Shaping a minibinder against a DUF192 protein

The target is a DUF192 domain-containing protein, and the sequence used here may be just one domain of it.

Target sequence: MRVLNKNSDMLLADEVIIANTFMTRLKGLMFKKSLVEGNVLLIKPCNSIHTFFMKFPIDIIFLSKDNVVIHIIENMMPGEISPFIKGATSVLELQSGIIRKTETKKGDLLEIL

The starting binder is a helical protein of 63 residues: MSQAEKMLQFIIQNKMSKEEALEFIEEFEEEVLEEAEDEEEEERAMELFDELQRKVLEYYKNQ

In silico complex, binder last:
Amino acid sequence: MRVLNKNSDMLLADEVIIANTFMTRLKGLMFKKSLVEGNVLLIKPCNSIHTFFMKFPIDIIFLSKDNVVIHIIENMMPGEISPFIKGATSVLELQSGIIRKTETKKGDLLEIL
Amino acid sequence: MSQAEKMLQFIIQNKMSKEEALEFIEEFEEEVLEEAEDEEEEERAMELFDELQRKVLEYYKNQ
């Protein structure tokens, strides 16, 4: 399973880890030493996130039900919370810098296969 | 503000039930204590989760 930015034609990830239970959505990437290059965490359903007890910063993409990018946070530091993002139904957590490398912007359409 | 205040804010923002909030505390405290490298980190973690538990119980008592 992979994530492609349809607008930039660039790959965000080639492996997707899914968090879809209460505990997995809450824990996210907590205590991980790093996120493997090419991997992303997809949290669904989700419209706000935290980085409590994270060991590294991450990039965050909030998605509509149609996988349109509706909000982005680059390089979110550990120990923070995001705002509540109205309209978000899922979130991607990525290695810091991937949003910039893939030229991903609000309004872009992502494809998750 | 404090870490406990941020964690309570997240609990409220996500509209957790009292039961969900207490489960959040229990699961996170267990993992944080397992990852603590020394007694000082353990003591800080215990203090943090004690403070958070007090704040959560107070919040839901007033609901």

The target's site includes a helical stretch bearing Phe22, Met23, Leu26 and Lys27, along with loops carrying Met30, Phe31, Asn47 to His50, Phe52, Phe53 and Gly79 to Phe84. The binder faces it mainly with its first two helices. All structures and binding changes here are computed predictions, not measurements. Each mutant is built on the best design so far, called the template.

With E23P, the binder is predicted to hold the target about as well as before. Glu23, in the binder's second helix, rests against the target's Met23, while proline finds no steady partner. Nearby contacts shuffle in both directions. The glutamate seems dispensable, but its replacement offers no advantage and is not kept.

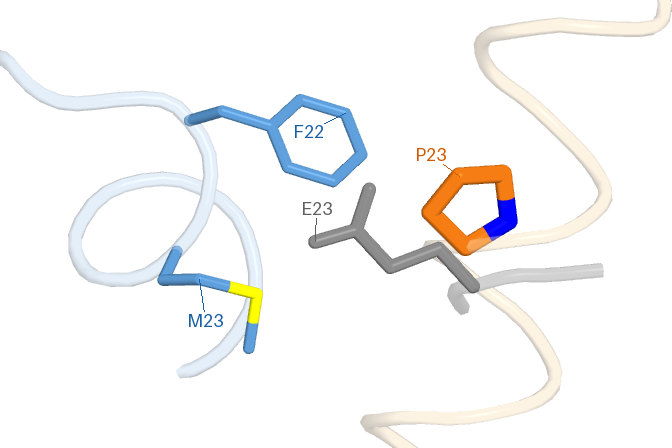
E23P near the target's Phe22 and Met23, with the old side chain in gray, the new one in orange and target residues in blue. Only one of the repeated predictions is pictured each time, with dashes for its possible hydrogen bonds; a bond that most other predictions lack is treated as absent in the text.

The modelled interaction between the target and the E27A mutant benefits. One turn along the same helix, Glu27 touches the target's Met23, whereas alanine meets both Met23 and Phe22. A small nonpolar side chain plausibly suits this greasy patch better than a charged one. The binder's Phe28 also reaches the target's Phe52, though a few other contacts fade. This mutant becomes the template.

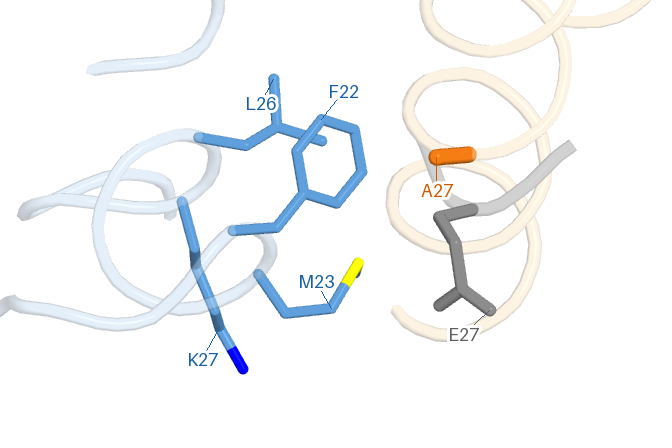
E27A with the target's Phe22, Met23, Leu26 and Lys27.

The predicted affinity of K6Y+F28Y comes out far behind the template's. In the first helix, Lys6 lies against the target's Phe52, hydrogen bonds to the Gly79 backbone and forms a salt bridge with Glu80. The binder's Phe28 nestles among the target's Leu26, Met30, His50, Phe52 and Phe53. The mutant cannot be placed reliably, so its contacts are unknown. Losing the charge pair or pushing a hydroxyl into a largely nonpolar pocket could each be responsible.

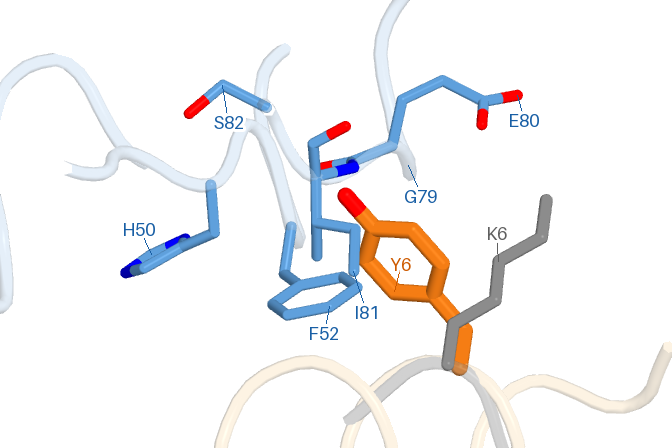
K6Y, overlaid on the template's pose, with the target's His50, Phe52 and Gly79 to Ser82.

For D38G, the computed verdict is an equivalent binder. Position 38 sits in a binder loop, and neither aspartate nor glycine makes lasting contact with the target, which likely explains the indifference. The template keeps Asp38.

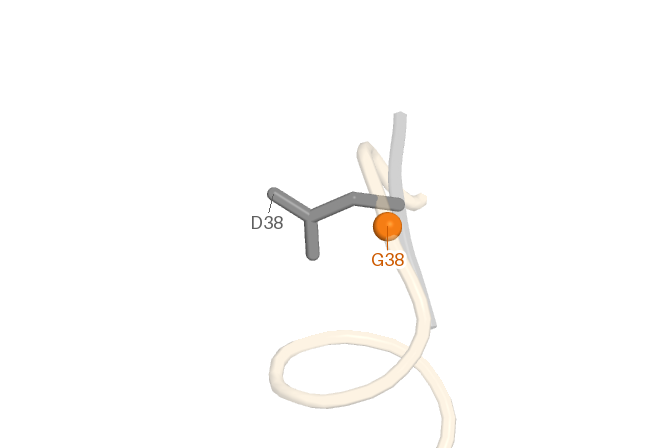
D38G, with no target residue close enough to be drawn.

Versus the template, Q3L+E35N is predicted to be the stronger binder. Gln3, early in the first helix, only grazes the target's Phe52 and Phe53, but leucine settles against both rings, and the binder's Phe10 regains contact with Phe52. In the second helix, Asn35 touches the target's Phe31 just as Glu35 does. Leucine on aromatic rings is an appealing explanation, but removing a charge at position 35 may help too. Both mutations enter the template.

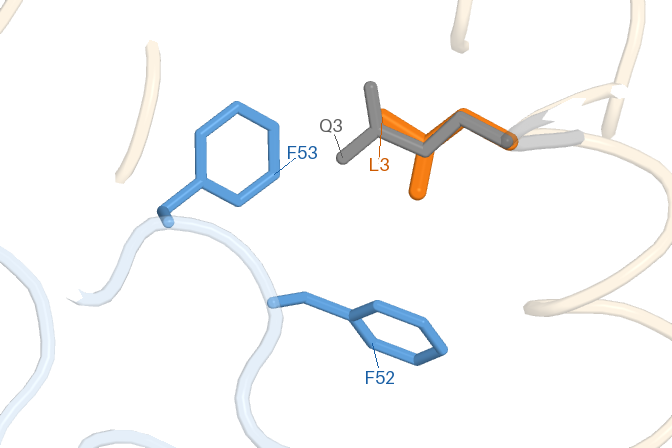
Q3L with the target's Phe52 and Phe53.

With E31P, the binder is expected to grip the target far less avidly. The binder's Glu31 lies along the target's Lys27. Proline touches the target's Phe31 instead, and the binder's Ala27 loses Phe22. Proline cannot donate a backbone hydrogen bond, so it may distort this part of the second helix, although position 23 tolerates it. Glu31 stays.

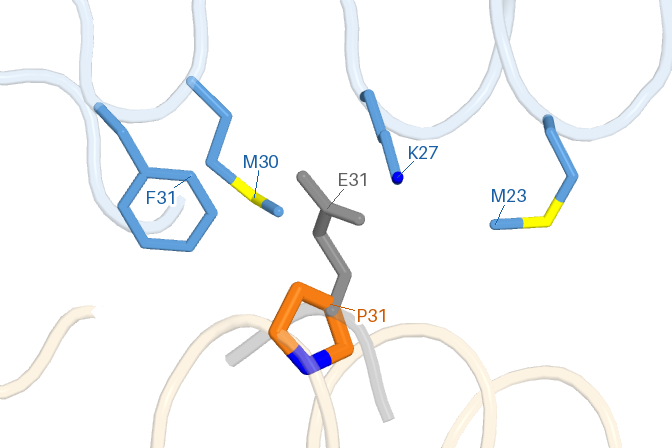
E31P with the target's Met23, Lys27, Met30 and Phe31.

The modelled interaction between the target and Q13L+E31F is essentially unaffected. In the first helix, Leu13 keeps glutamine's contacts with the target's Pro83 and Phe84 but gives up a hydrogen bond to the Ser82 backbone. The binder's new Phe31 spreads across the target's Lys27, Met30 and Phe31. Extra packing might offset the lost bond, or neither change may matter much. The template is unchanged, but position 31 apparently does not require an acid.

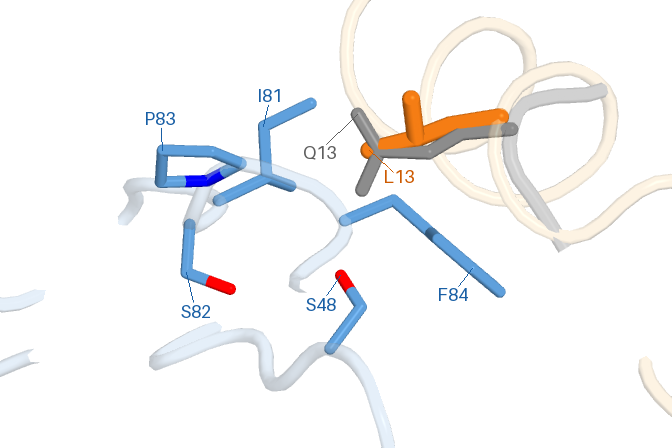
Q13L with the target's Ser48 and Ile81 to Phe84.

The computed affinity of N35R comes out behind the template's. Asparagine and arginine both lean on the target's Phe31, so the contacts do not explain the drop. A long, positively charged side chain may be awkward on a face that also carries the target's Lys27. Asn35 remains.

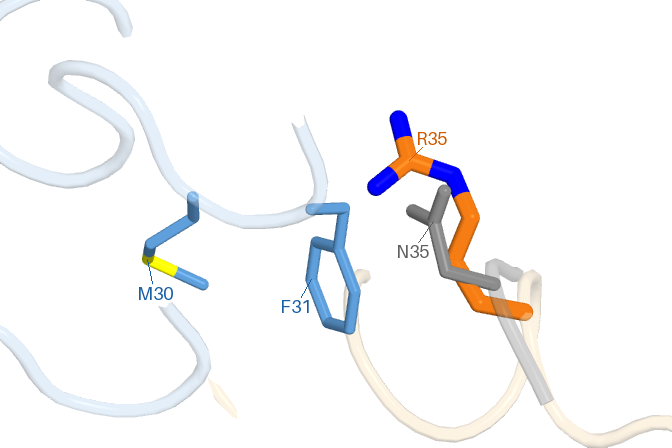
N35R with the target's Met30 and Phe31.

For F28I+E31D, the predicted verdict is a severely impaired binder. Ile28 retains the target's Met30 and Phe53 but loses the hold phenylalanine has on Leu26, His50 and Phe52. Asp31 forms a salt bridge with the target's Lys27 and touches its Phe31, yet the pair still fares poorly. Short, branched isoleucine may underfill the pocket, though both new residues also favor helices less than those they replace. Neither is kept.

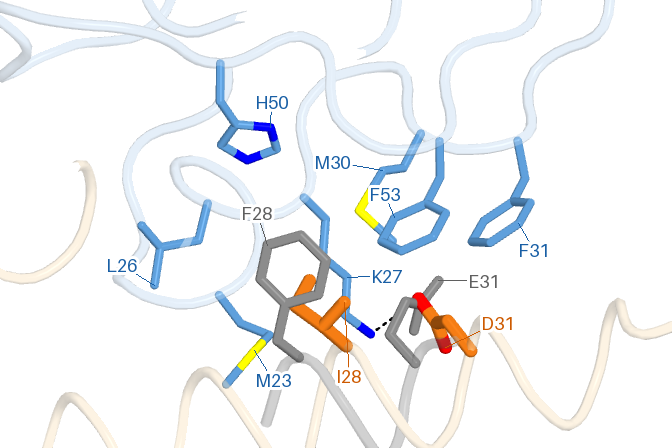
F28I+E31D with the target's Met23, Leu26, Lys27, Met30, Phe31, His50 and Phe53.

Versus the template, L3V+N35P is modelled as much the weaker binder. Valine falls short of the target's Phe52 and Phe53, where leucine rests, and Pro35 lets go of the target's Phe31. The binder's Phe10 also slips off Phe52. Both ends of the interface lose packing, and proline may disturb the helix, so the blame cannot be divided. The template stands.

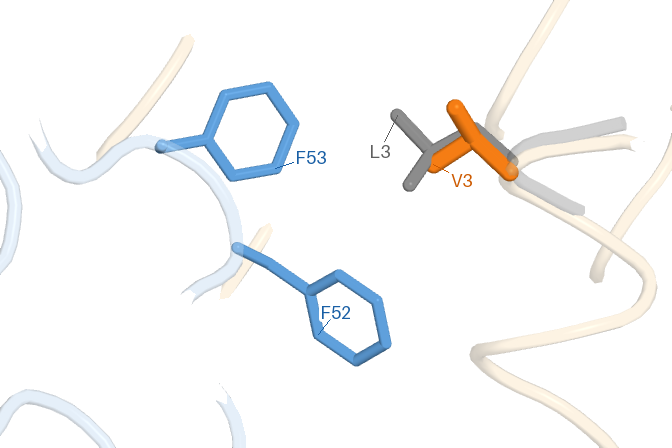
L3V with the target's Phe52 and Phe53.

With F24M, the binder is predicted to engage the target much as before. In the second helix, methionine takes over phenylalanine's contact with the target's Leu26, amid small gains and losses elsewhere. That contact seems to need no aromatic ring. The template retains Phe24.

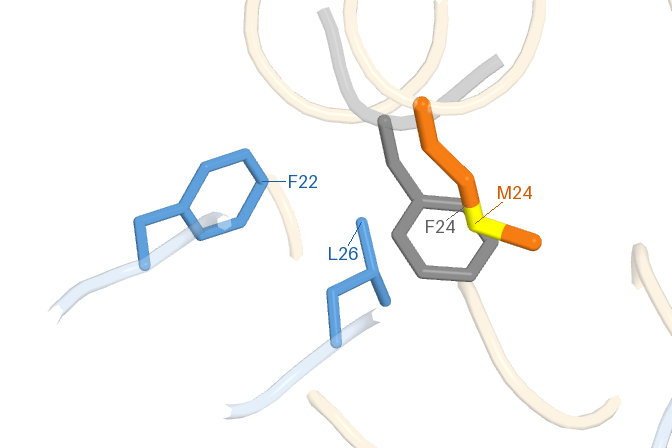
F24M with the target's Phe22 and Leu26.

The computed interaction between the target and Q9A is about the same. Gln9, in the first helix, lies against the target's Ile81, which alanine only brushes. The contact probably contributes little, perhaps because the binder's Phe10 also covers Ile81. The mutation is not adopted.

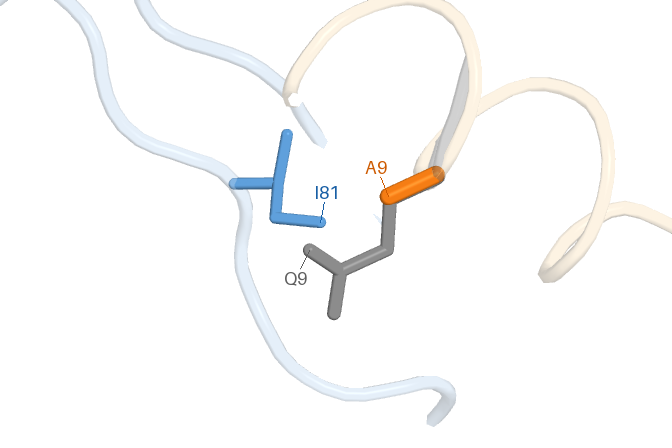
Q9A with the target's Ile81.

The predicted affinity of F28M comes out ahead of the template's. Methionine gives up the target's His50 but keeps Leu26, Met30, Phe52 and Phe53, while the binder's Glu31 gains the target's Met30 and Phe31. Long, unbranched and flexible, methionine may reach the pocket's nonpolar walls where isoleucine cannot, and let the helix settle more comfortably than a rigid ring does. Met28 joins the template.

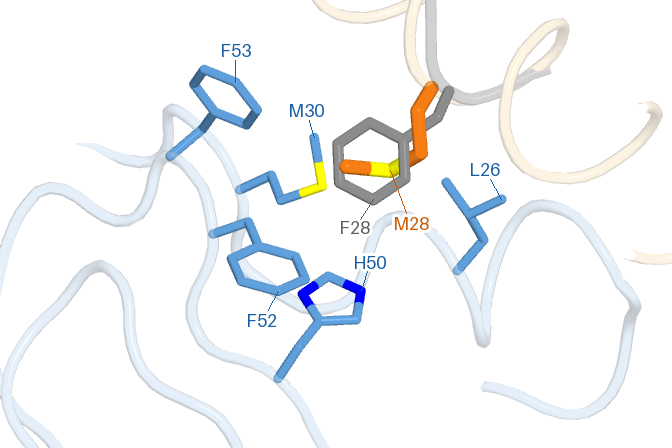
F28M with the target's Leu26, Met30, His50, Phe52 and Phe53.

For L3Y+F24L, the modelled verdict is a greatly impaired binder. Tyr3 keeps the target's Phe52 and Phe53, adds Gly79 and hydrogen bonds to the Phe53 backbone. Leu24 still meets the target's Leu26. However, the binder's Met28 loses Phe52 and its Glu31 loses Met30. Tyrosine's bulk or leucine's shorter reach might shift the fit, but the contacts hardly account for so large a fall. Both mutations are dropped.

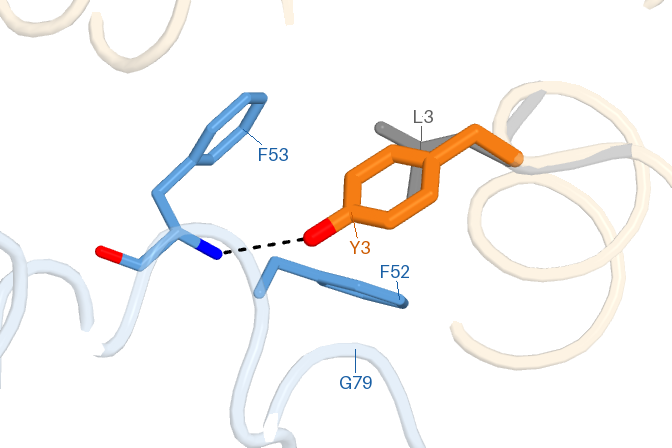
L3Y with the target's Phe52, Phe53 and Gly79.

Versus the template, F24W is expected to be the stronger binder. Tryptophan keeps the target's Leu26 and extends to Phe52, which phenylalanine, methionine and leucine do not reach in these templates. The binder's Met7 gains Phe53, while its Glu31 loses the target's Met30 and Phe31. The larger ring plausibly helps by bridging the target's helix and loop. Trp24 goes into the template.

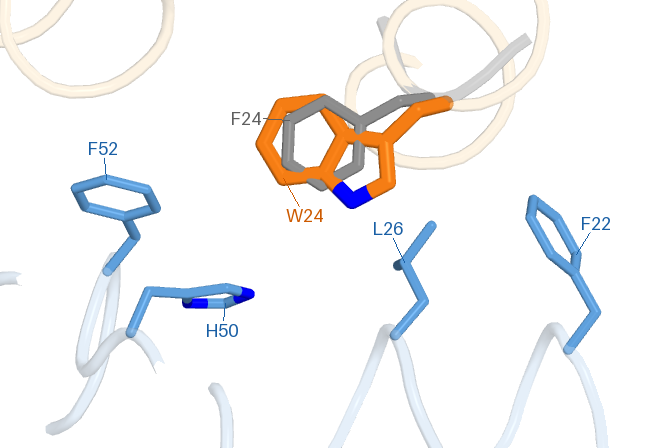
F24W with the target's Phe22, Leu26, His50 and Phe52.

With M7K, the binder is predicted to hold the target far less avidly. Lysine occupies methionine's place in the first helix against the target's Phe52 and Phe53, but the binder's Leu3 loses both rings. Placing a charge in this nonpolar cluster is probably costly and may dislodge the neighboring leucine. Met7 stays.

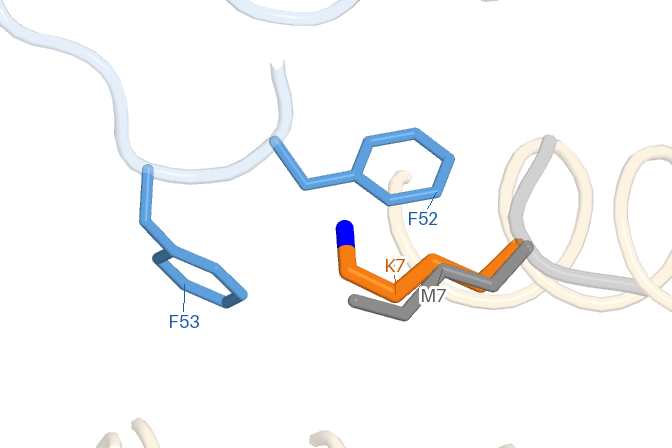
M7K with the target's Phe52 and Phe53.

The best design overall carries Q3L+F24W+E27A+F28M+E35N. Its interface is modelled with confidence, and its predicted binding is far better than the starting design's.

Final sequence: MSLAEKMLQFIIQNKMSKEEALEWIEAMEEEVLENAEDEEEEERAMELFDELQRKVLEYYKNQ

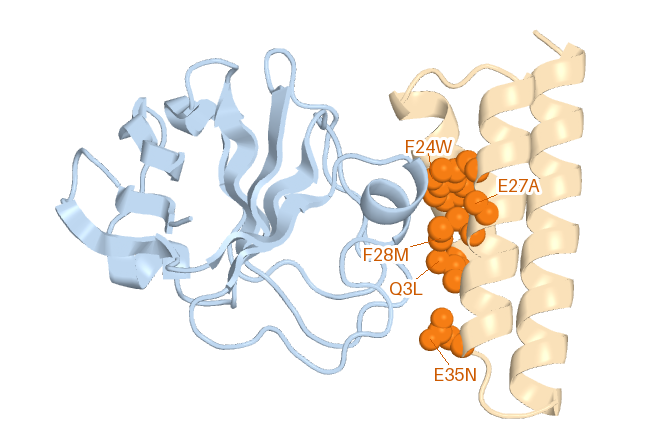
The final complex, with the target in pale blue, the binder in pale orange and side chains that differ from the start as orange spheres.

For this target, the predictions favor well-fitted nonpolar side chains around its Phe52 and Phe53. On the binder, that means leucine at position 3, methionine at 7, a broad tryptophan at 24 and a flexible methionine at 28, with a small alanine at 27 facing the target's Phe22 and Met23. The binder's Phe10 and Val32 complete this surface, though neither is varied. At the rim, the favored design keeps Lys6 paired with the target's Glu80, Gln13 bonded to Ser48 and Ser82, Glu31 beside Lys27, and a neutral Asn35 against the target's Phe31, although none is shown to be essential alone. Binder positions 9, 23 and 38 appear forgiving.

The predictions argue against lysine at position 7, proline at 31 and arginine at 35. They also cast doubt on valine or tyrosine at 3, tyrosine at 6, leucine at 24, isoleucine or tyrosine at 28, aspartate at 31 and proline at 35, though these appear only in paired mutations. Added contacts alone do not ensure a predicted gain, since length, shape and charge all seem to need to suit the spot.